Engineer: A leucine on a helix of YlxQ, a ribosomal protein from Eubacteriales, lies in a hydrophobic patch bordered by charged side chains. That patch is the site for our nanobody.

The target: MVDSKISNLLGLAMRAGNIVSGEETCKKELKKSLYLVIVAEDASNNTKKVFSDKCSYYNVPLKFMGTKDALGHCIGKTSRATIGIKDKKLATVLLNCMNHIDICP

The starting binder: EVQLVESGGGLVQTGGSLRLSCTASGSISILVVLGWYRQVPGTQYELVAGIFSRGSIGYEDSVKGRFTISRDNAKNTLYLQMNSLKPEDTGMYYCAGIGENSPDFSWGQGTQVTVSS

Here is the predicted structure of the unmutated complex.
């Protein structure tokens, strides 16, 4: 379940061009333009490992939140395992919102 | 906390235009996101348009091409120019924004827009 405040921010950000989605696109953009990566909690263990390693290497915040279906819905798309945030200030707002949500290791 | 006050709503015929204004109690440049939502009573709030602090803009699909969001930082005011209005655009319009260090959105009290056929 994605909180309504977070869902609204993600939807607007997608319409404003501040979101990329998809595992390959997020991997490509991670080094140069992402300030936060969100990975679905039901993403594969391989996907979680890849993004954990890459986000740690490039010092980009990583959060696990929602399901692939919930994340896709927030941005007006079908199922999505991974989304990337291209705006630094937006990433800060999202992280502040998520700090009240328990995150499974 | 930023306080937001909307104005400019009213009754207008199909095909008409309205301009909504939202005036902030502090500088709007500190807001990461500032935008317009609307609601018909008994329904969910619907995003209309929003502007990010760096200038990128998003529109809900049904208003794209008809509505224009803009801001005037010197007047601490957000605008929504609504053209080619349809009865479907009827609702209470709210200005809402969130700052980088804010725990939640600040919301105005709303301004009514009624589009008659």
């Amino acid at each position: 379940m994605v909180d309504s405040k977070i869902s609204n921010l993600l939807g607007l950000a997608m319409r404003a061009g501040n979101i990329v989605s998809g595992e390959e696109t997020c991997k490509k953009e991670l080094k140069k333009s992402l300030y936060l990566v969100i990975v679905a909690e039901d993403a594969s263990n391989n996907t979680k490992k890849v993004f954990s390693d890459k986000c740690s290497y490039y010092n980009v915040p990583l959060k696990f939140m929602g399901t692939k279906d919930a994340l896709g819905h927030c941005i007006g798309k079908t199922s999505r395992a991974t989304i990337g945030i291209k705006d630094k200030k937006l990433a800060t707002v999202l992280l502040n919102c998520m700090n009240h949500i328990d995150i499974c290791p | 906390e930023v306080q937001l006050v909307e104005s400019g709503g009213g009754l207008v015929q199909t095909g008409g235009s309205l301009r909504l204004s939202c005036t902030a109690s502090g500088s709007i440049s500190i807001l990461v996101v500032l935008g317009w939502y609307r609601q018909v009573p008994g329904t969910q709030y619907e995003l209309v348009a929003g502007i990010f602090s760096r200038g990128s803009i998003g529109y809900e699909d049904s208003v794209k091409g008809r509505f224009t969001i803009s801001r005037d930082n010197a007047k601490n005011t957000l605008y929504l120019q609504m053209n080619s209005l349809k009865p479907e655009d009827t609702g209470m319009y709210y200005c809402a924004g969130i700052g980088e260090n804010s725990p939640d959105f600040s919301w105005g009290q709303g301004t009514q827009v009624t589009v008659s056929s």

Numbering runs sequentially along each chain, not by an antibody scheme. How do they meet?

Analyst: The leucine is target L12, covered by binder L47 and F52. CDR1 meets target L9, K89 and V93, while CDR3 reaches from target K5 to N96. All structures and binding effects here are model predictions, and experiments might disagree.

Engineer: What about V32S? This CDR1 valine rests on target K89 and V93.

Analyst: It is predicted to impair binding. Serine keeps only K89 and the pose shifts. Hydrogen bonds form to target S4 and D87, but binder E100 leaves target T92 and N96, and the salt bridge to target K5 goes. A small polar group probably covers V93 poorly.

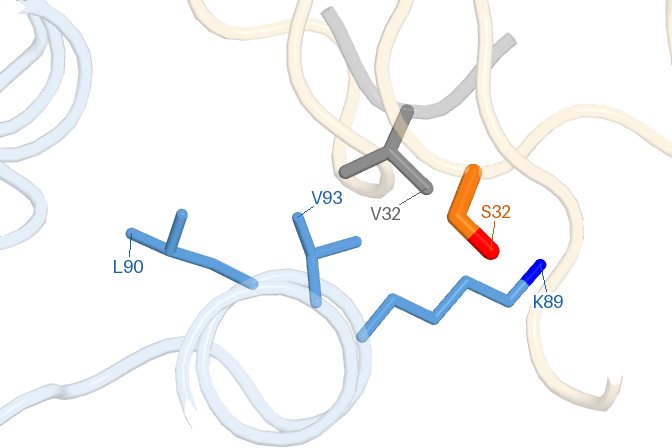
V32S beside target K89, L90 and V93, with the old side chain gray, the new one orange and target residues blue. Here and below, any dashes link polar atoms that lie close in one sampled model; only those that persist from model to model count as bonds in the text.

Engineer: And N101G/P103T in CDR3? N101 grazes target N96, and P103 makes a backbone hydrogen bond to target K5.

Analyst: This mutant is predicted to bind more tightly and becomes the reference. T103 keeps that bond and also packs against target N96 and H100, while G101 stays peripheral. A freer loop may settle closer, though neither swap is tested alone.

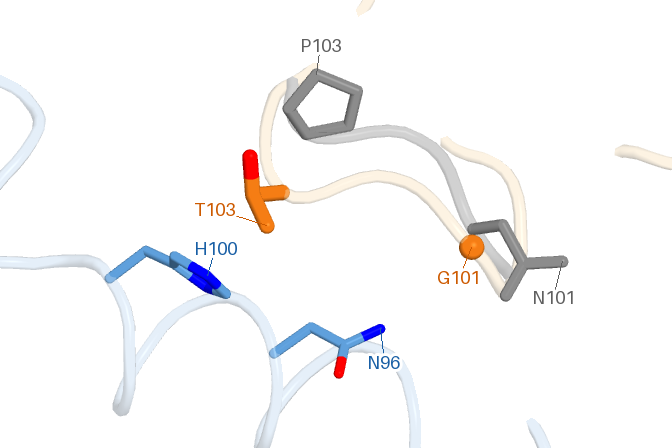
N101G/P103T with target N96 and H100.

Engineer: How does I57V/G58L fare? Both CDR2 residues brush target R15 and A16, and G58 also L12.

Analyst: The pair is computed to be strongly unfavorable, with no reliable pose. Valine only trims a carbon, so I suspect the leucine crowds the target helix.

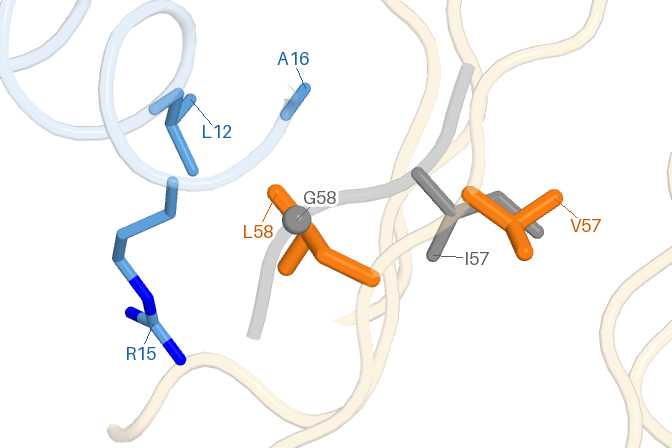
I57V/G58L with target L12, R15 and A16.

Engineer: What of G101T, where the glycine just skims target N96?

Analyst: Binding is predicted to be weaker. Threonine skims N96 too, but binder T103 loses its bond to target K5 and its packing on N96, despite gains elsewhere, including a salt bridge from binder D61 to target R15. A branched residue may restrict the loop's shape.

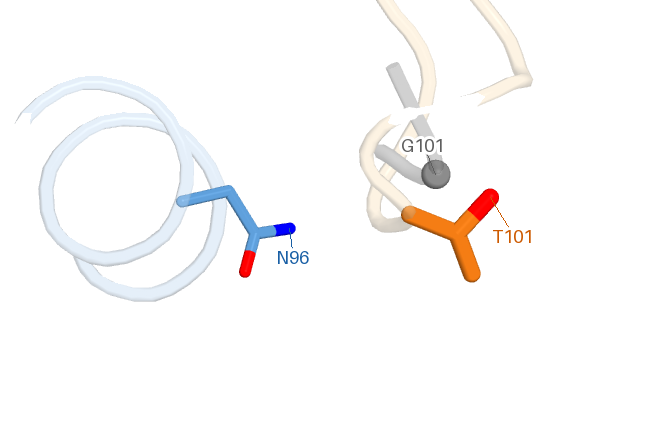
G101T near target N96.

Engineer: F105 in CDR3 lies against target K5 and L9. What does F105L do?

Analyst: It is predicted to impair binding severely, and no convincing complex emerges. Leucine is hydrophobic too, so the flat ring itself probably matters, spanning L9 and the lysine's carbon chain.

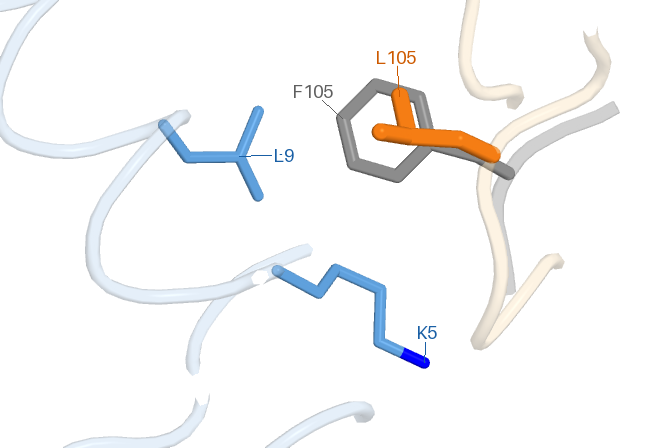
F105L with target K5 and L9.

Engineer: Take F52M/F105E. F52 in CDR2 covers target L12, A13, A16 and L90, and F105 covers K5 and L9.

Analyst: The computed effect is very unfavorable, again without a dependable pose. Glutamate might suit K5, but puts charge against L9. Losing the ring at 105 could suffice, so methionine cannot be judged.

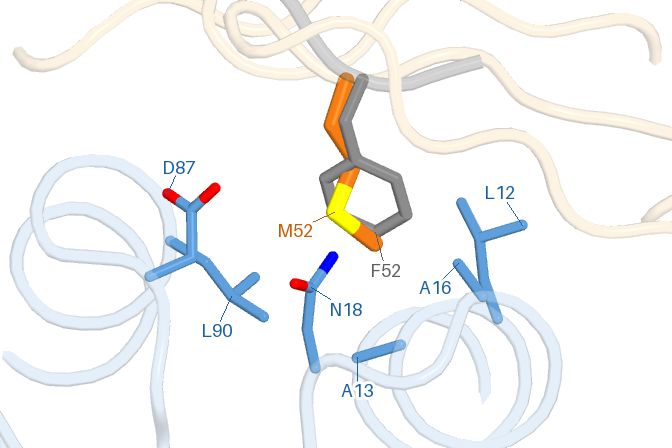
F52M with target L12, A13, A16 and L90.

Engineer: And L31F/F105Y? L31 in CDR1 has no lasting target contact, and F105 sits on target K5 and L9.

Analyst: Together they are predicted to improve binding, and both enter the reference. Y105 keeps those partners, F31 makes no stable contact, and binder Y37 leaves target N8. Tyrosine preserves the ring, but the contacts don't explain the gain or show which swap supplies it.

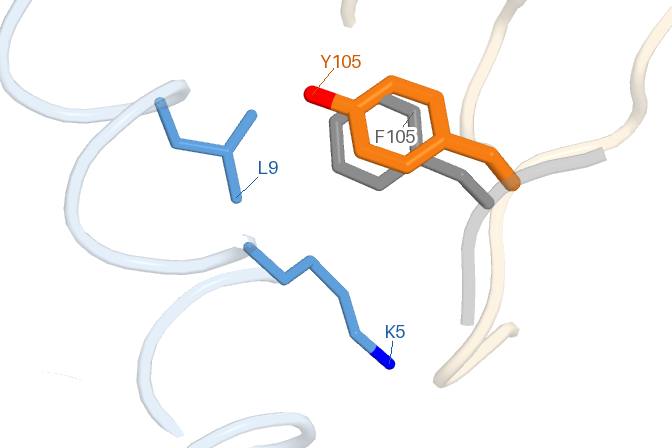
F105Y with target K5 and L9.

Engineer: D104 in CDR3 forms a salt bridge with target K5. What happens with D104E?

Analyst: Predicted binding is essentially unchanged, so D104 stays. The longer glutamate only grazes K5, suggesting that this bridge contributes little.

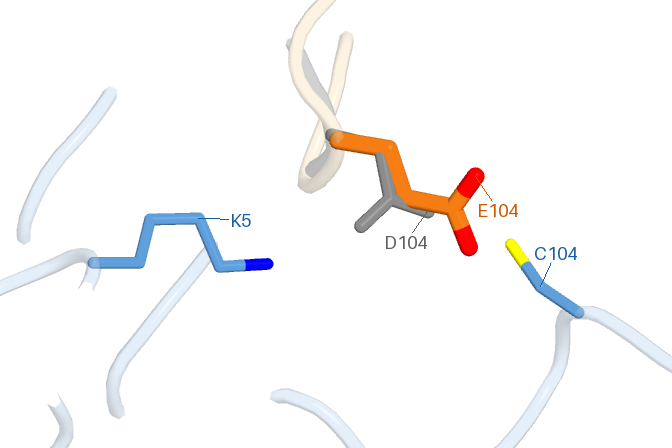
D104E with target K5 and C104.

Engineer: What about V32I/G58I? V32 now contacts target K89, L90 and V93, while G58 lies lightly against L12, R15 and A16.

Analyst: This mutant is predicted to bind far more weakly, with no trustworthy placement. Bulk at 58 is again my suspect, which leaves isoleucine at 32 an open question.

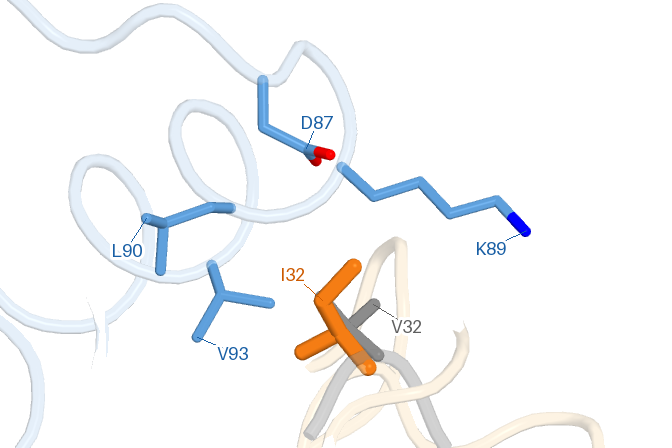
V32I with target D87, K89, L90 and V93.

Engineer: Consider F52W/S102A. F52 fills the patch at target L12, A13, A16 and L90, and S102 in CDR3 brushes target N96.

Analyst: These swaps are computed to be highly unfavorable and give no credible pose. Tryptophan may be too large for the patch, though losing the serine could also disturb CDR3.

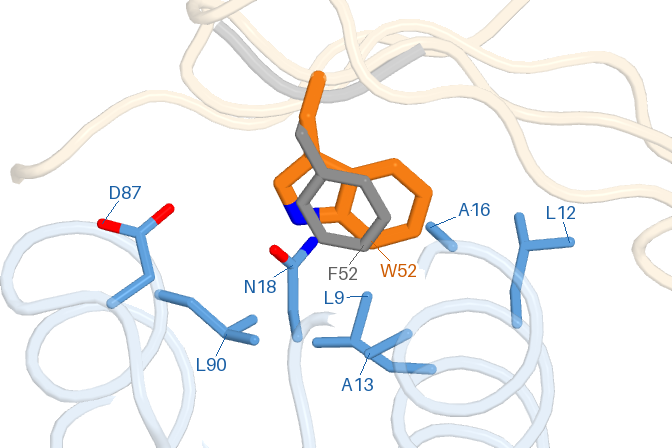
F52W with target L12, A13, A16 and L90.

Engineer: S53 in CDR2 only just reaches target K89. Does S53A matter?

Analyst: It is computed to be about neutral and is not kept. Alanine makes the same faint contact, so the hydroxyl seems dispensable.

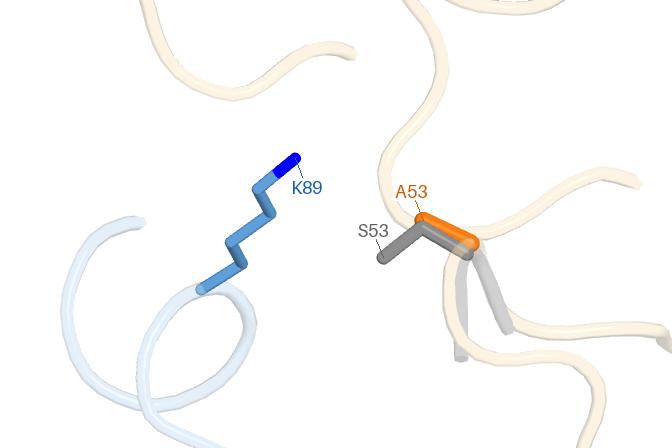
S53A near target K89.

Engineer: How about F52L/G99A? F52 has the same four partners, and G99 in CDR3 grazes target V93.

Analyst: No real change in binding is predicted, so the reference stands. L52 keeps target L12, A16 and L90, drops A13, and adds N18 and D87, while A99 has no persistent contact. Binder I98 and T103 gain packing, and E100 trades target T92 and N96 for a salt bridge to K89. Apparently 52 need not be aromatic, at least alongside A99.

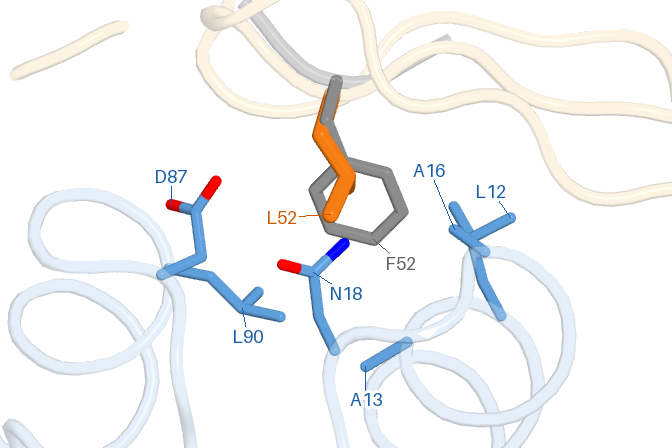
F52L with target L12, A16, N18, D87 and L90.

Engineer: And V33L in CDR1? In the reference, the valine makes only light contact with target L9 and L12.

Analyst: The swap is predicted to impair binding, so valine remains. Leucine does pack against L12, so the contacts don't explain the loss. Valine may simply suit the local backbone better.

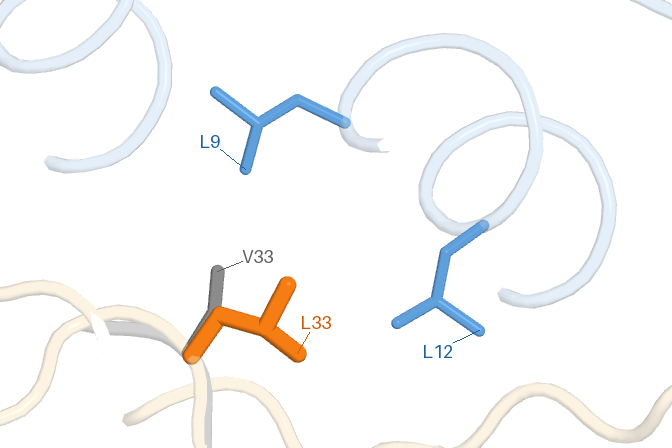
V33L with target L9 and L12.

Engineer: Y59 in CDR2 skims target R15. What does Y59F change?

Analyst: Predicted binding stays about level, and tyrosine is retained. F59 makes a backbone hydrogen bond to R15, which needs no particular side chain. The hydroxyl probably does little here.

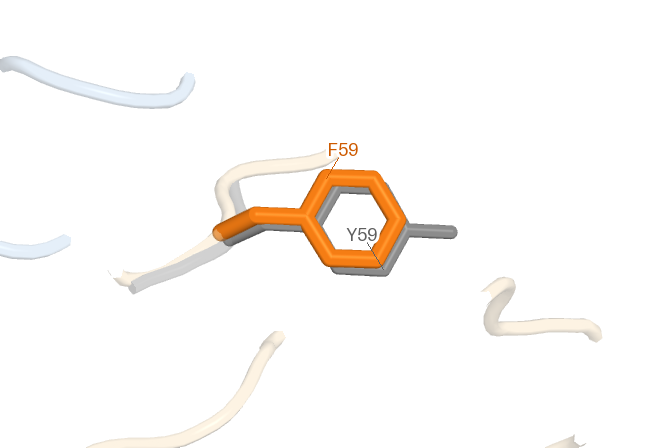
Y59F, with no target residue close enough to be drawn.

Engineer: What about G50D/Y59R in CDR2? G50 brushes target L12, and Y59 target R15.

Analyst: Much weaker binding is predicted, with no well-defined complex. Aspartate would bring charge against L12, and arginine could repel R15. Either might be responsible.

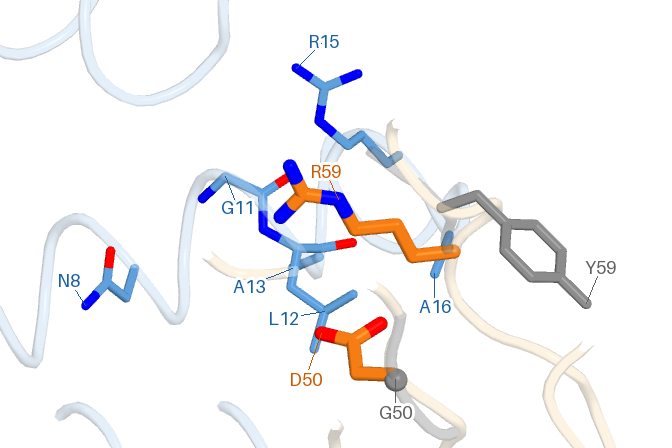
G50D/Y59R laid onto the earlier design's pose, with target L12, R15 and A16.

Engineer: And G58L alone, at the glycine skirting target L12, R15 and A16?

Analyst: It is computed to be strongly unfavorable. Leucine packs against all three, and binder R54 against target D87, but binder F52 loses target L90 and S56 loses its hydrogen bond to target N18. The bulk seems to lever CDR2 out of place, which fits both earlier mutants at 58.

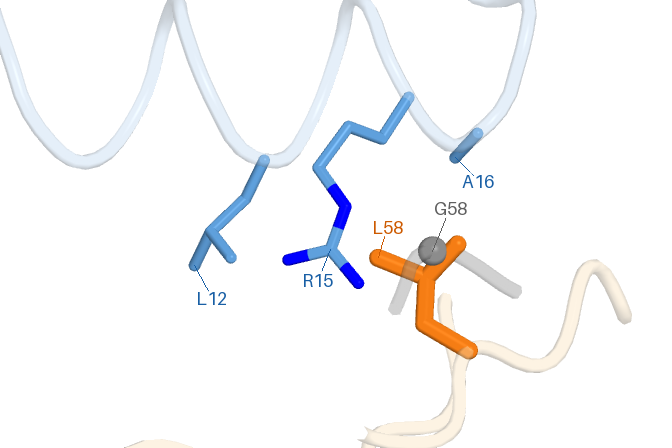
G58L with target L12, R15 and A16.

Engineer: R54 in CDR2 hardly reaches target D87. How does R54N do?

Analyst: Tighter binding is predicted, making this the reference. Asparagine packs against D87 and hydrogen bonds to both it and target N18. Although arginine has the complementary charge, the short amide seems better placed to meet these loop residues.

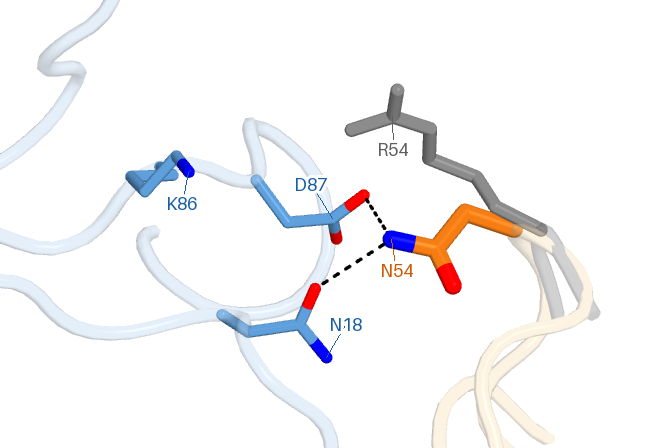
R54N with target N18, K86 and D87.

Engineer: Which design comes out best overall?

Analyst: That one, carrying L31F/R54N/N101G/P103T/F105Y. It is predicted to bind far more tightly than the start, with a confidently modelled interface.

Its sequence: EVQLVESGGGLVQTGGSLRLSCTASGSISIFVVLGWYRQVPGTQYELVAGIFSNGSIGYEDSVKGRFTISRDNAKNTLYLQMNSLKPEDTGMYYCAGIGEGSTDYSWGQGTQVTVSS

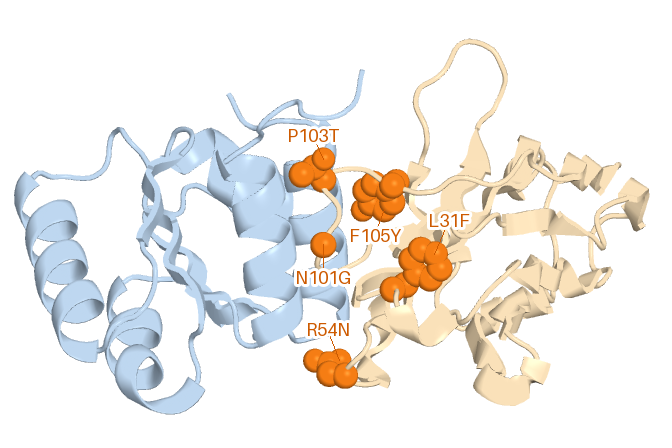
The final complex, target pale blue and binder pale orange, with side chains that differ from the start as orange spheres.

Engineer: So what does this target want from a binder?

Analyst: The predictions favor closely fitted hydrophobic cover. That means an aromatic ring at binder 105 over target K5 and L9, phenylalanine or perhaps leucine at 52 over target L12, A16 and L90, and valines at 32 and 33. Binder L47 and I98 add cover on target L12 and V93.

At the rim, they favor short polar side chains, with binder N54 and S56 bonding to target N18, and N54 also to D87. In CDR3, G101 with T103 suits the stretch by target K5 and N96. Binder 53, 59 and 104 tolerate conservative swaps.

They disfavor bulk at binder 58, losing the ring at 105, serine at 32, leucine at 33 and threonine at 101. Tryptophan at 52 and new charges beside target L12 or R15 also look risky, though that evidence comes only from paired swaps.